# A nanobody against a YdeI/OmpD-associated protein

The nanobody covers a mostly helical surface of a YdeI/OmpD-associated family protein from Streptomyces anulatus, where a small nonpolar patch lies among charged side chains. All structures and outcomes here are computed, with each effect drawn from a model's rating of the predicted interface rather than from experiment.

Target sequence: MRPVGIAVFEARDRDREEKPVWEFDAAQLARFQAEPRAWEWFSGQAPSYRKSAIHYVISAKRDETRERRLDQLIADSLEGVRLKQFRRPGT

Starting nanobody: QVQLQESGGGLVQAGGSLRLSCAASGRPLRAYTVGWFRQAPGKEREFVAAIRLIRDTTKYVDSVKGRFTISRDNSKNTVYLEMNSLKPEDTAVYYCGANRDVSKDLDEPSDVQYWGQGTQVTVSS

A model of the two together, with the target as the first chain:
């Protein structure tokens, strides 16, 4: 159990070599989970896809870009399709 | 493919109100941006209002702000345009348009992937 997840995250943020953990922040997660059909579909996808999709969203530097990327991920998940750039070739 | 059908147009006196509906079939609109455009005789189709359904964010052309409201009912797969304080210059054929690509703001006709067939609104003096 990670009751001090914020504290752990802050300790890791002090490490200059630390790579970002590929997780949605609390607000992003809440937004996604507010669409339960999309969240269930996304949660059922392969771990490699989920990791790539999360990174695509969180790696954007500008708030506006992160929001648009999350919008597209949720919208595609509602349709039961992967983000365009992560779909299998020929699909 | 999503198919869009507008309804609710008609003849109304200036100052009156109408509510337009854009009902969709084929795909749920939840993943789309949906908008209203209008075309008066002899003029180009112009943007009126749009809603990005995933975020409920809306945009309006300045001439309709405060008078028109775009809204949605997910259970009916329908987007609405509530038009109040109508003016003769609002007379046009109103078209519903949609696009699933969230990089498009849907504030230009070229942003529209799917069009409805239109509904006439006539505002008399």
């Amino acid at each position: 159990m990670r009751p001090v997840g914020i504290a752990v995250f802050e300790a890791r943020d002090r490490d200059r070599e630390e790579k970002p953990v590929w997780e949605f922040d609390a607000a992003q997660l809440a937004r996604f989970q507010a669409e339960p059909r999309a969240w269930e579909w996304f949660s059922g996808q392969a771990p490699s896809y989920r990791k790539s999709a999360i990174h695509y969203v969180i790696s954007a530097k500008r708030d506006e870009t992160r929001e648009r990327r999350l919008d597209q991920l949720i919208a595609d998940s509602l349709e039961g399709v992967r983000l365009k750039q992560f779909r299998r070739p020929g699909t | 493919q999503v198919q869009l059908q507008e309804s609710g147009g008609g003849l109304v006196q200036a100052g009156g109100s109408l509510r337009l509906s854009c009902a969709a079939s084929g795909r749920p609109l939840r993943a789309y941006t949906v908008g209203w455009f209008r075309q008066a005789p002899g003029k180009e189709r112009e943007f009126v209002a749009a809603i990005r359904l995933i975020r409920d964010t809306t945009k309006y052309v300045d001439s309709v702000k405060g008078r028109f409201t775009i809204s949605r009912d997910n259970s009916k797969n329908t987007v609405y345009l509530e038009m109040n304080s109508l003016k003769p210059e609002d007379t046009a054929v109103y078209y519903c348009g949609a696009n699933r690509d969230v990089s498009k703001d849907l504030d230009e006709p070229s942003d529209v992937q799917y069009w409805g067939q239109g509904t006439q609104v006539t505002v008399s003096s």

Numbering is sequential along each chain, with no antibody scheme applied. Every substitution is in the nanobody, and each variant is built on and compared with the incumbent, the best design so far.

## The nonpolar patch and its rim

The first variant changes Ile54 to Lys in CDR2, where the isoleucine packs against target Glu35, Asp71 and Ile74. It ranks lower. The model cannot place it confidently, but a charged tip may suit this partly nonpolar site poorly despite the nearby acids.

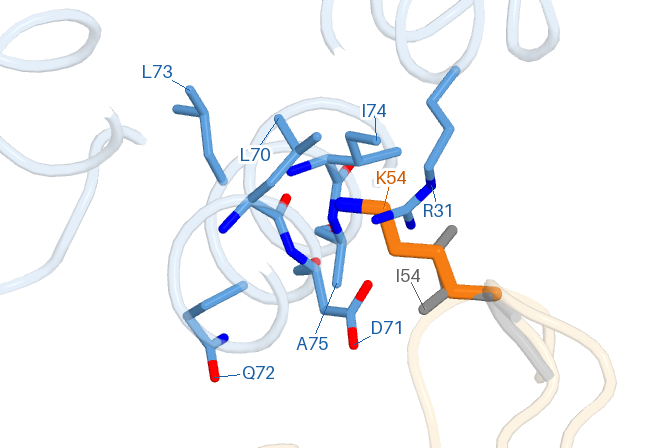
Ile54 to Lys overlaid on the earlier pose near target Asp71, Ile74 and Ala75, with the old side chain gray, the new one orange and target residues blue. Throughout, dashed lines are the polar contacts of just the one model drawn; the discussion ignores those that don't recur across predictions.

Changing Ile54 to Thr puts a smaller, polar residue against the same three neighbors. This variant also underperforms in silico. Its pose is uncertain, though lost nonpolar contact is a plausible cause.

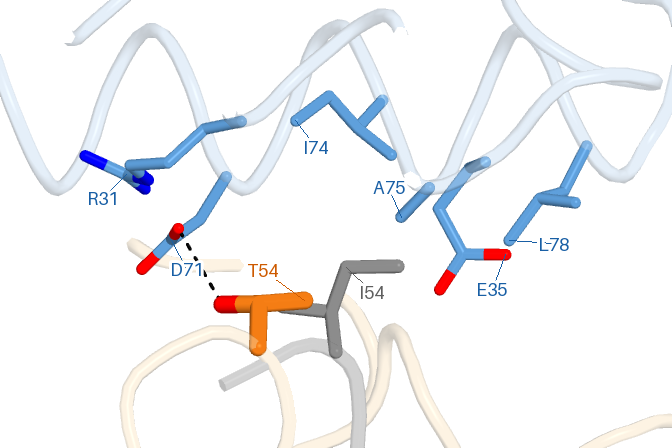
Ile54 to Thr, with target Glu35, Asp71 and Ile74.

In CDR1, Arg30 forms a salt bridge with target Glu35 and lies against target Leu78. Changing Arg30 to Tyr leaves the rank about level, and the incumbent stays. No reliable pose emerges, but the tie suggests that another large side chain can stand in without the charge.

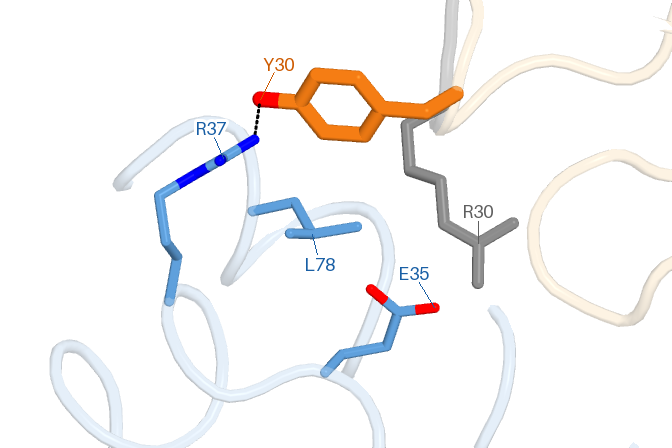
Arg30 to Tyr, with target Glu35, Arg37 and Leu78.

The next variant combines Arg27 to Gly, Pro28 to Ile, Ile54 to Ala and Arg55 to Glu. Arg27 pairs with target Glu79, which Pro28 only grazes. Ile54 sits on the patch, and Arg55 bridges to target Glu67 and Asp71 while lying near target Arg31. By the score, the variant is neither superior nor inferior, and it is set aside. Without a dependable pose, it is unclear why giving up so many contacts costs so little.

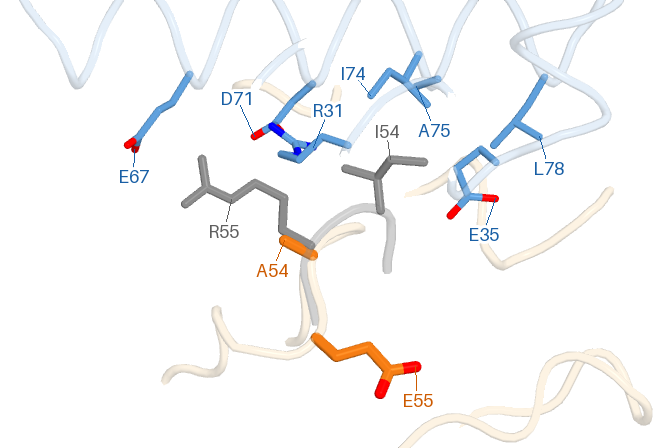
Arg55 to Glu and Ile54 to Ala overlaid on the earlier pose, with target Arg31, Glu67, Asp71 and Ile74.

## Around target Arg68 and Gln72

Arg52 in CDR2 lies close to the like charge of target Arg68. Changing Arg52 to Ile is expected to enhance affinity, and this variant becomes the incumbent. The isoleucine makes no lasting target contact, so the gain probably comes from relieving repulsion.

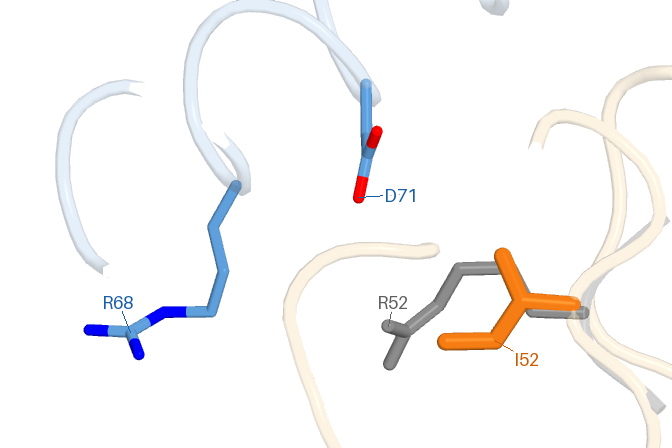
Arg52 to Ile, with target Arg68 and Asp71.

Ser103 in CDR3 brushes target Arg68 and Gln72. With Ser103 to Asp, the design is inferior by the score. The model offers no trustworthy pose, and thus no evidence that the new acid pairs with the arginine.

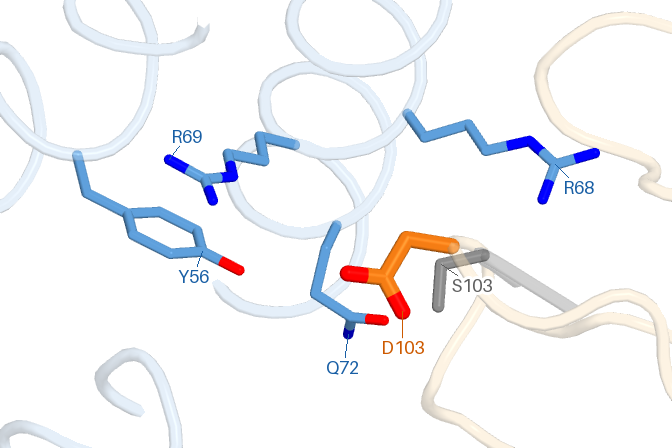
Ser103 to Asp, with target Arg68, Arg69 and Gln72.

Another variant joins Pro28 to Met, Arg55 to Leu, Arg100 to Ala and Val102 to Gln. Pro28 skims target Glu79, and Arg55 pairs with target Glu67 and Asp71. In CDR3, Arg100 bridges to target Asp76, while Val102 rests on target Asp71, Gln72 and Ala75 and hydrogen-bonds to Gln72 through the backbone. The variant ranks far lower. Its placement is unresolved; losing salt bridges and close packing together could explain the drop, but no single substitution can be blamed.

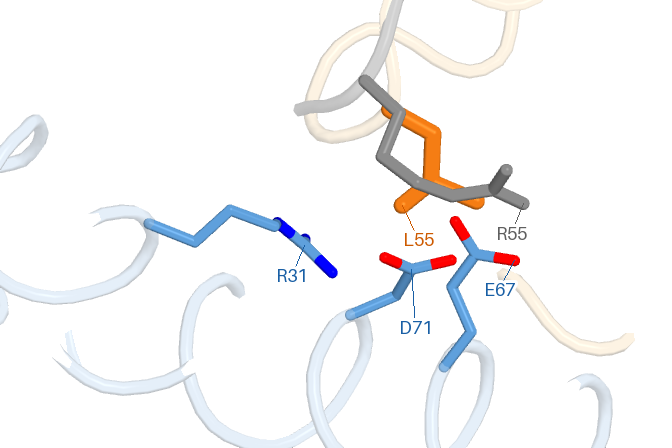
Arg55 to Leu overlaid on the earlier pose, with target Arg31, Glu67 and Asp71.

Changing Ser103 to Trp replaces the light touch on target Arg68 and Gln72 with a large ring. The model makes this design less likely to bind. Again the pose is uncertain, but with both aspartate and tryptophan disfavored, the loop may prefer a small, neutral residue here.

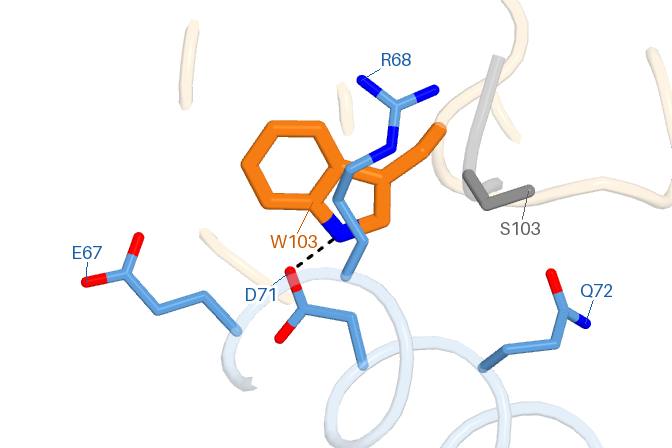
Ser103 to Trp, with target Glu67, Arg68 and Gln72.

## Along the helix, from target Glu79 to Glu67

The nanobody's Ala31, in CDR1, sits against target Ala75 and Glu79. Changing Ala31 to Leu is expected to reduce affinity sharply. No confident placement results, and the likely reason is that a space fitting a methyl group cannot take a leucine.

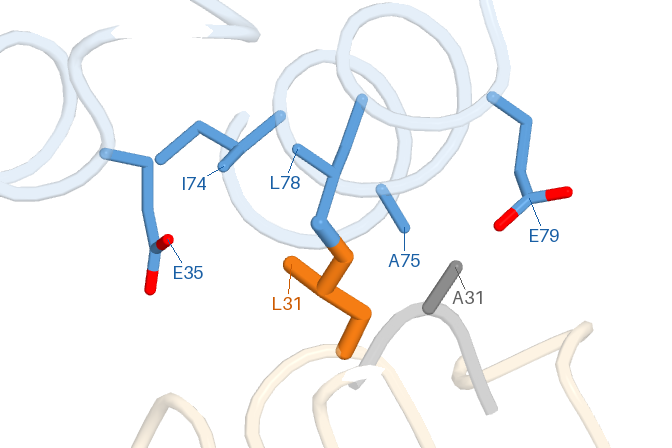
Ala31 to Leu, with target Ala75, Leu78 and Glu79.

Pro28 to Ile comes next, together with Thr33 to Asn. The proline hardly reaches target Glu79, and the threonine has no regular target contact. The pair outperforms the incumbent in silico and is carried forward. Ile28 makes a backbone hydrogen bond to Glu79, while Asn33 stays off the target. Replacing proline frees a backbone NH, which may explain the gain, although the two substitutions are not separated.

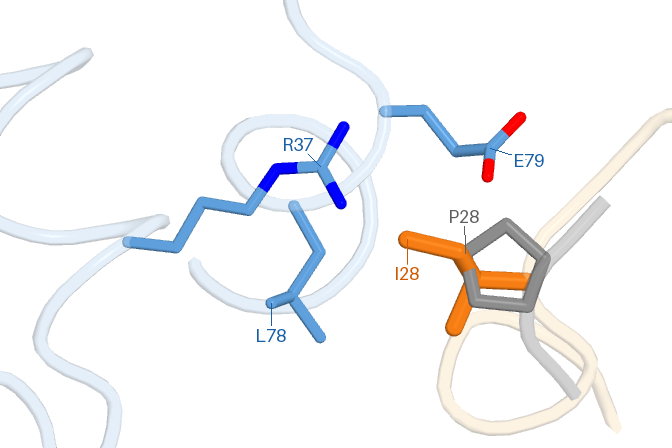
Pro28 to Ile, with target Arg37, Leu78 and Glu79.

The following variant carries Arg27 to Lys, Ile54 to Leu, Arg55 to Ser and Asp56 to Ser. Beforehand, Arg27 pairs with target Glu79, Ile54 touches target Glu35, Asp71 and Ile74, Arg55 bridges to target Glu67 and Asp71, and Asp56 has no stable partner. It is far superior by the score and takes over as incumbent.

Leu54 now packs on target Asp71, Ile74 and Ala75, Lys27 lies against Glu79 without the salt bridge, and neither serine holds a target contact. Elsewhere, Ile28 reaches target Arg37 and the nanobody's Tyr32 packs against and hydrogen-bonds to Glu79, while Ala31 leaves Glu79 and Val102 leaves Ala75. Better seating on the helix may outweigh the lost salt bridges, but the credit belongs to the group.

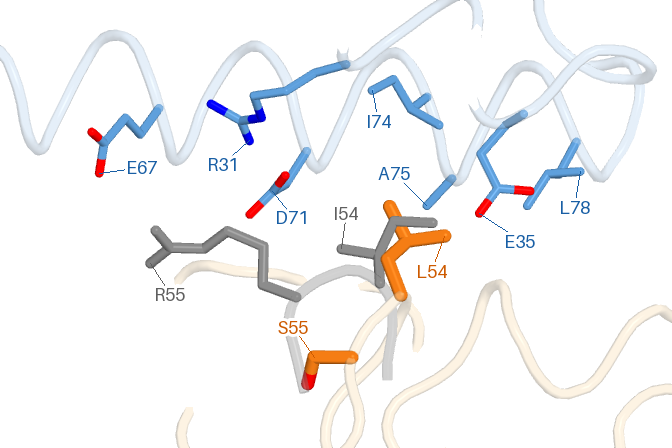
Ile54 to Leu and Arg55 to Ser, with target Glu67, Asp71, Ile74 and Ala75.

Ser55 to Arg is then combined with Gln113 to Glu in CDR3; neither old residue consistently touches the target. The variant ranks higher and becomes the incumbent. Arg55 regains its salt bridges with target Glu67 and Asp71, despite the nearby target Arg31, and Glu113 makes no steady contact. Ile28 and Arg30 also settle against target Leu78. The restored charge pairs are the likeliest cause, though an indirect effect of Glu113 remains possible.

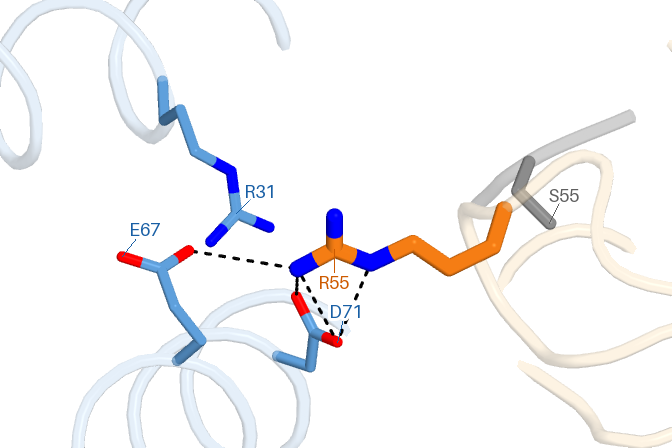
Ser55 to Arg, with target Arg31, Glu67 and Asp71.

## CDR3 and the flanking contacts

Asp101 in CDR3 makes only glancing contact with target Gln72 and Lys84. With Asp101 to Val, the design underperforms by a wide margin in silico. The valine finds no steady partner, Arg100 loses its backbone hydrogen bond to target Gln72 and its packing on target Asp76, and the nanobody's Leu53 comes off target Ala75. The aspartate probably helps shape the loop that positions Arg100.

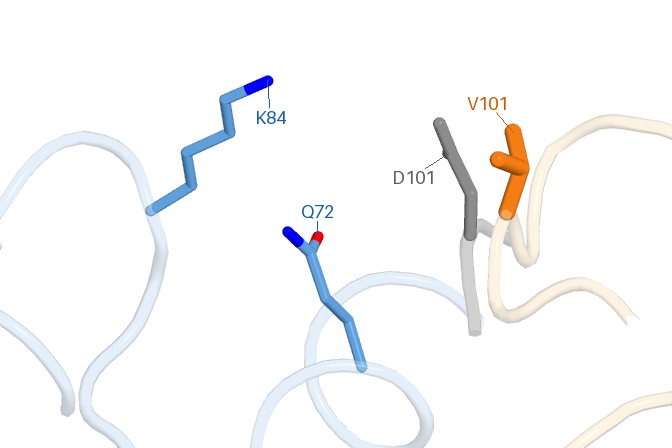
Asp101 to Val, with target Gln72 and Lys84.

One variant pairs Arg30 to Ile with Arg100 to Lys. Arg30 contacts target Glu35 and Leu78. Arg100 lies across target Ala75, Asp76 and Glu79, with a salt bridge to Asp76 and the backbone bond to Gln72. By the model, the result is much less likely to bind. Its pose is undetermined. Lysine keeps the charge but lacks arginine's broad, flat tip, which may matter, though the change at position 30 could also be responsible.

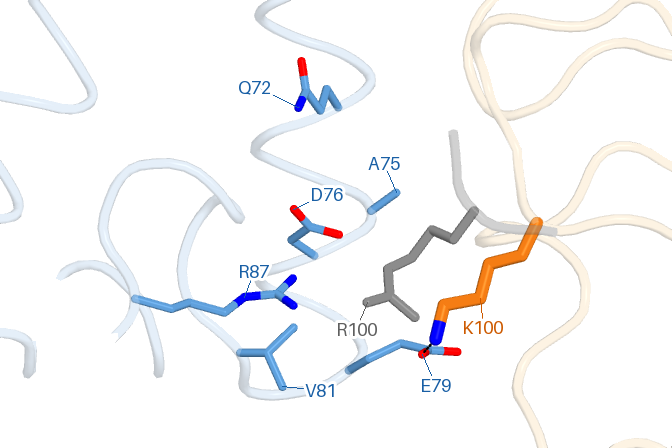
Arg100 to Lys, with target Gln72, Ala75, Asp76 and Glu79.

Arg100 to Phe with Asp101 to Gly alters the same arginine and its neighbor beside target Gln72 and Lys84. This design is far inferior by the score. The model settles on no pose. Phenylalanine cannot form the salt bridge to target Asp76 and glycine may loosen the loop, so either could contribute.

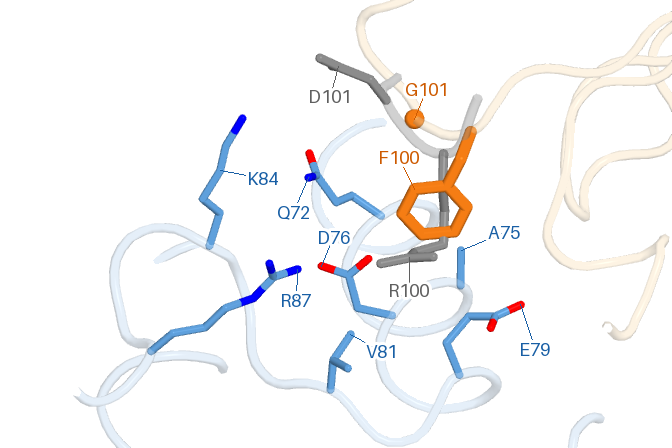
Arg100 to Phe and Asp101 to Gly, with target Gln72, Asp76, Glu79 and Lys84.

Leu54 to Tyr accompanies Asp101 to Asn, replacing the packing on target Asp71, Ile74 and Ala75 and the faint contact with target Gln72 and Lys84. The variant ranks much lower. Tyr54 lies instead against target Glu64, Glu67 and Arg68, hydrogen-bonding to Glu67, and Asn101 has no lasting contact. The nanobody's Asp105 gains a salt bridge to Arg68, but Ile28, Tyr32 and Leu53 lose packing on target Leu78, Glu79 and Ala75, respectively. The ring may be too large for the patch and displace the binder, though losing Asp101 could also account for the drop.

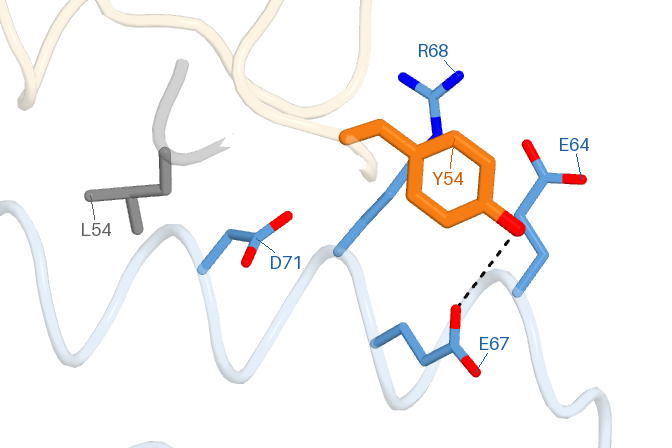
Leu54 to Tyr, with the old binder overlaid on the new pose near target Glu64, Glu67 and Arg68.

Changing Arg30 to Ser shortens the side chain that pairs with target Glu35 and covers target Leu78. It is expected to reduce affinity. Ser30 only skims Leu78, and Lys27, Ile28 and Arg100 lose packing on target Glu79, Arg37 and Asp76, respectively. Since tyrosine is tolerated in the starting design, lost bulk may matter as much as lost charge.

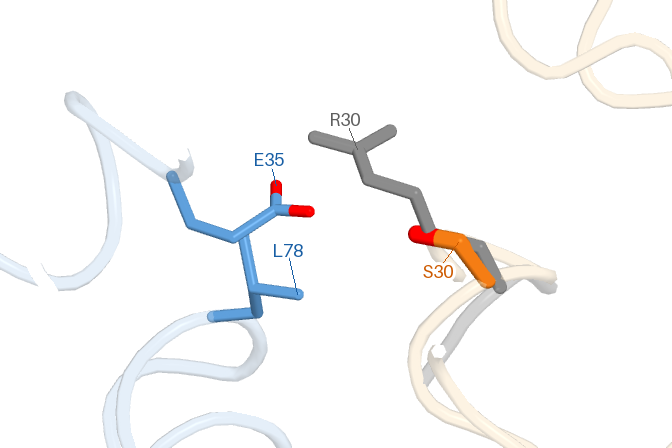
Arg30 to Ser, with target Glu35 and Leu78.

## What the surface asks of a binder

The best design is the incumbent formed by Ser55 to Arg and Gln113 to Glu. It ranks far higher than the start and has a confidently predicted interface. Its new residues are Lys27, Ile28, Asn33, Ile52, Leu54, Ser56 and Glu113.

Final nanobody: QVQLQESGGGLVQAGGSLRLSCAASGKILRAYNVGWFRQAPGKEREFVAAIILLRSTTKYVDSVKGRFTISRDNSKNTVYLEMNSLKPEDTAVYYCGANRDVSKDLDEPSDVEYWGQGTQVTVSS

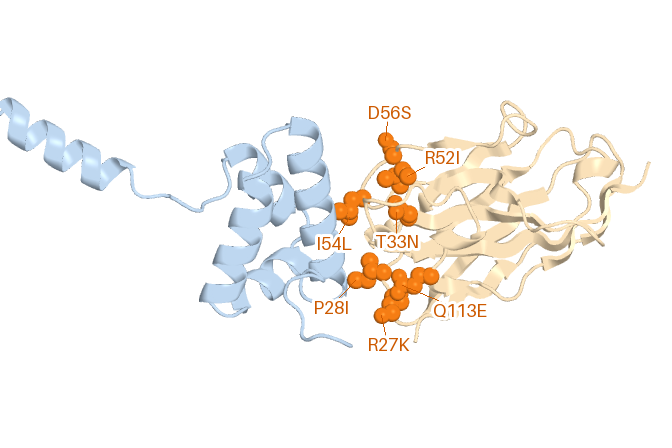
The whole final complex, with the target pale blue, the binder pale orange and side chains that differ from the start as orange spheres.

The predictions favor close nonpolar packing on target Ile74, Ala75 and Leu78. The nanobody supplies it through Leu53, Leu54, Ile28 and a small Ala31, with a long side chain at position 30 reaching over Leu78. Val102 adds packing and a backbone hydrogen bond at target Gln72.

Around this core, they favor positive charges and hydrogen-bonding groups facing the target's acids. Arg30 meets Glu35, Arg55 meets Glu67 and Asp71, and Arg100 meets Asp76, while Lys27, Tyr32 and the Ile28 backbone converge on Glu79. Of these, the Arg55 salt bridges appear helpful but not essential. Asp101 is worth keeping despite its scant contact.

The model disfavors arginine at position 52 beside target Arg68, added bulk at 31, lysine or threonine at 54, serine at 30, and aspartate or tryptophan at 103. Every variant replacing Arg100 also ranks far lower, although each carries other substitutions.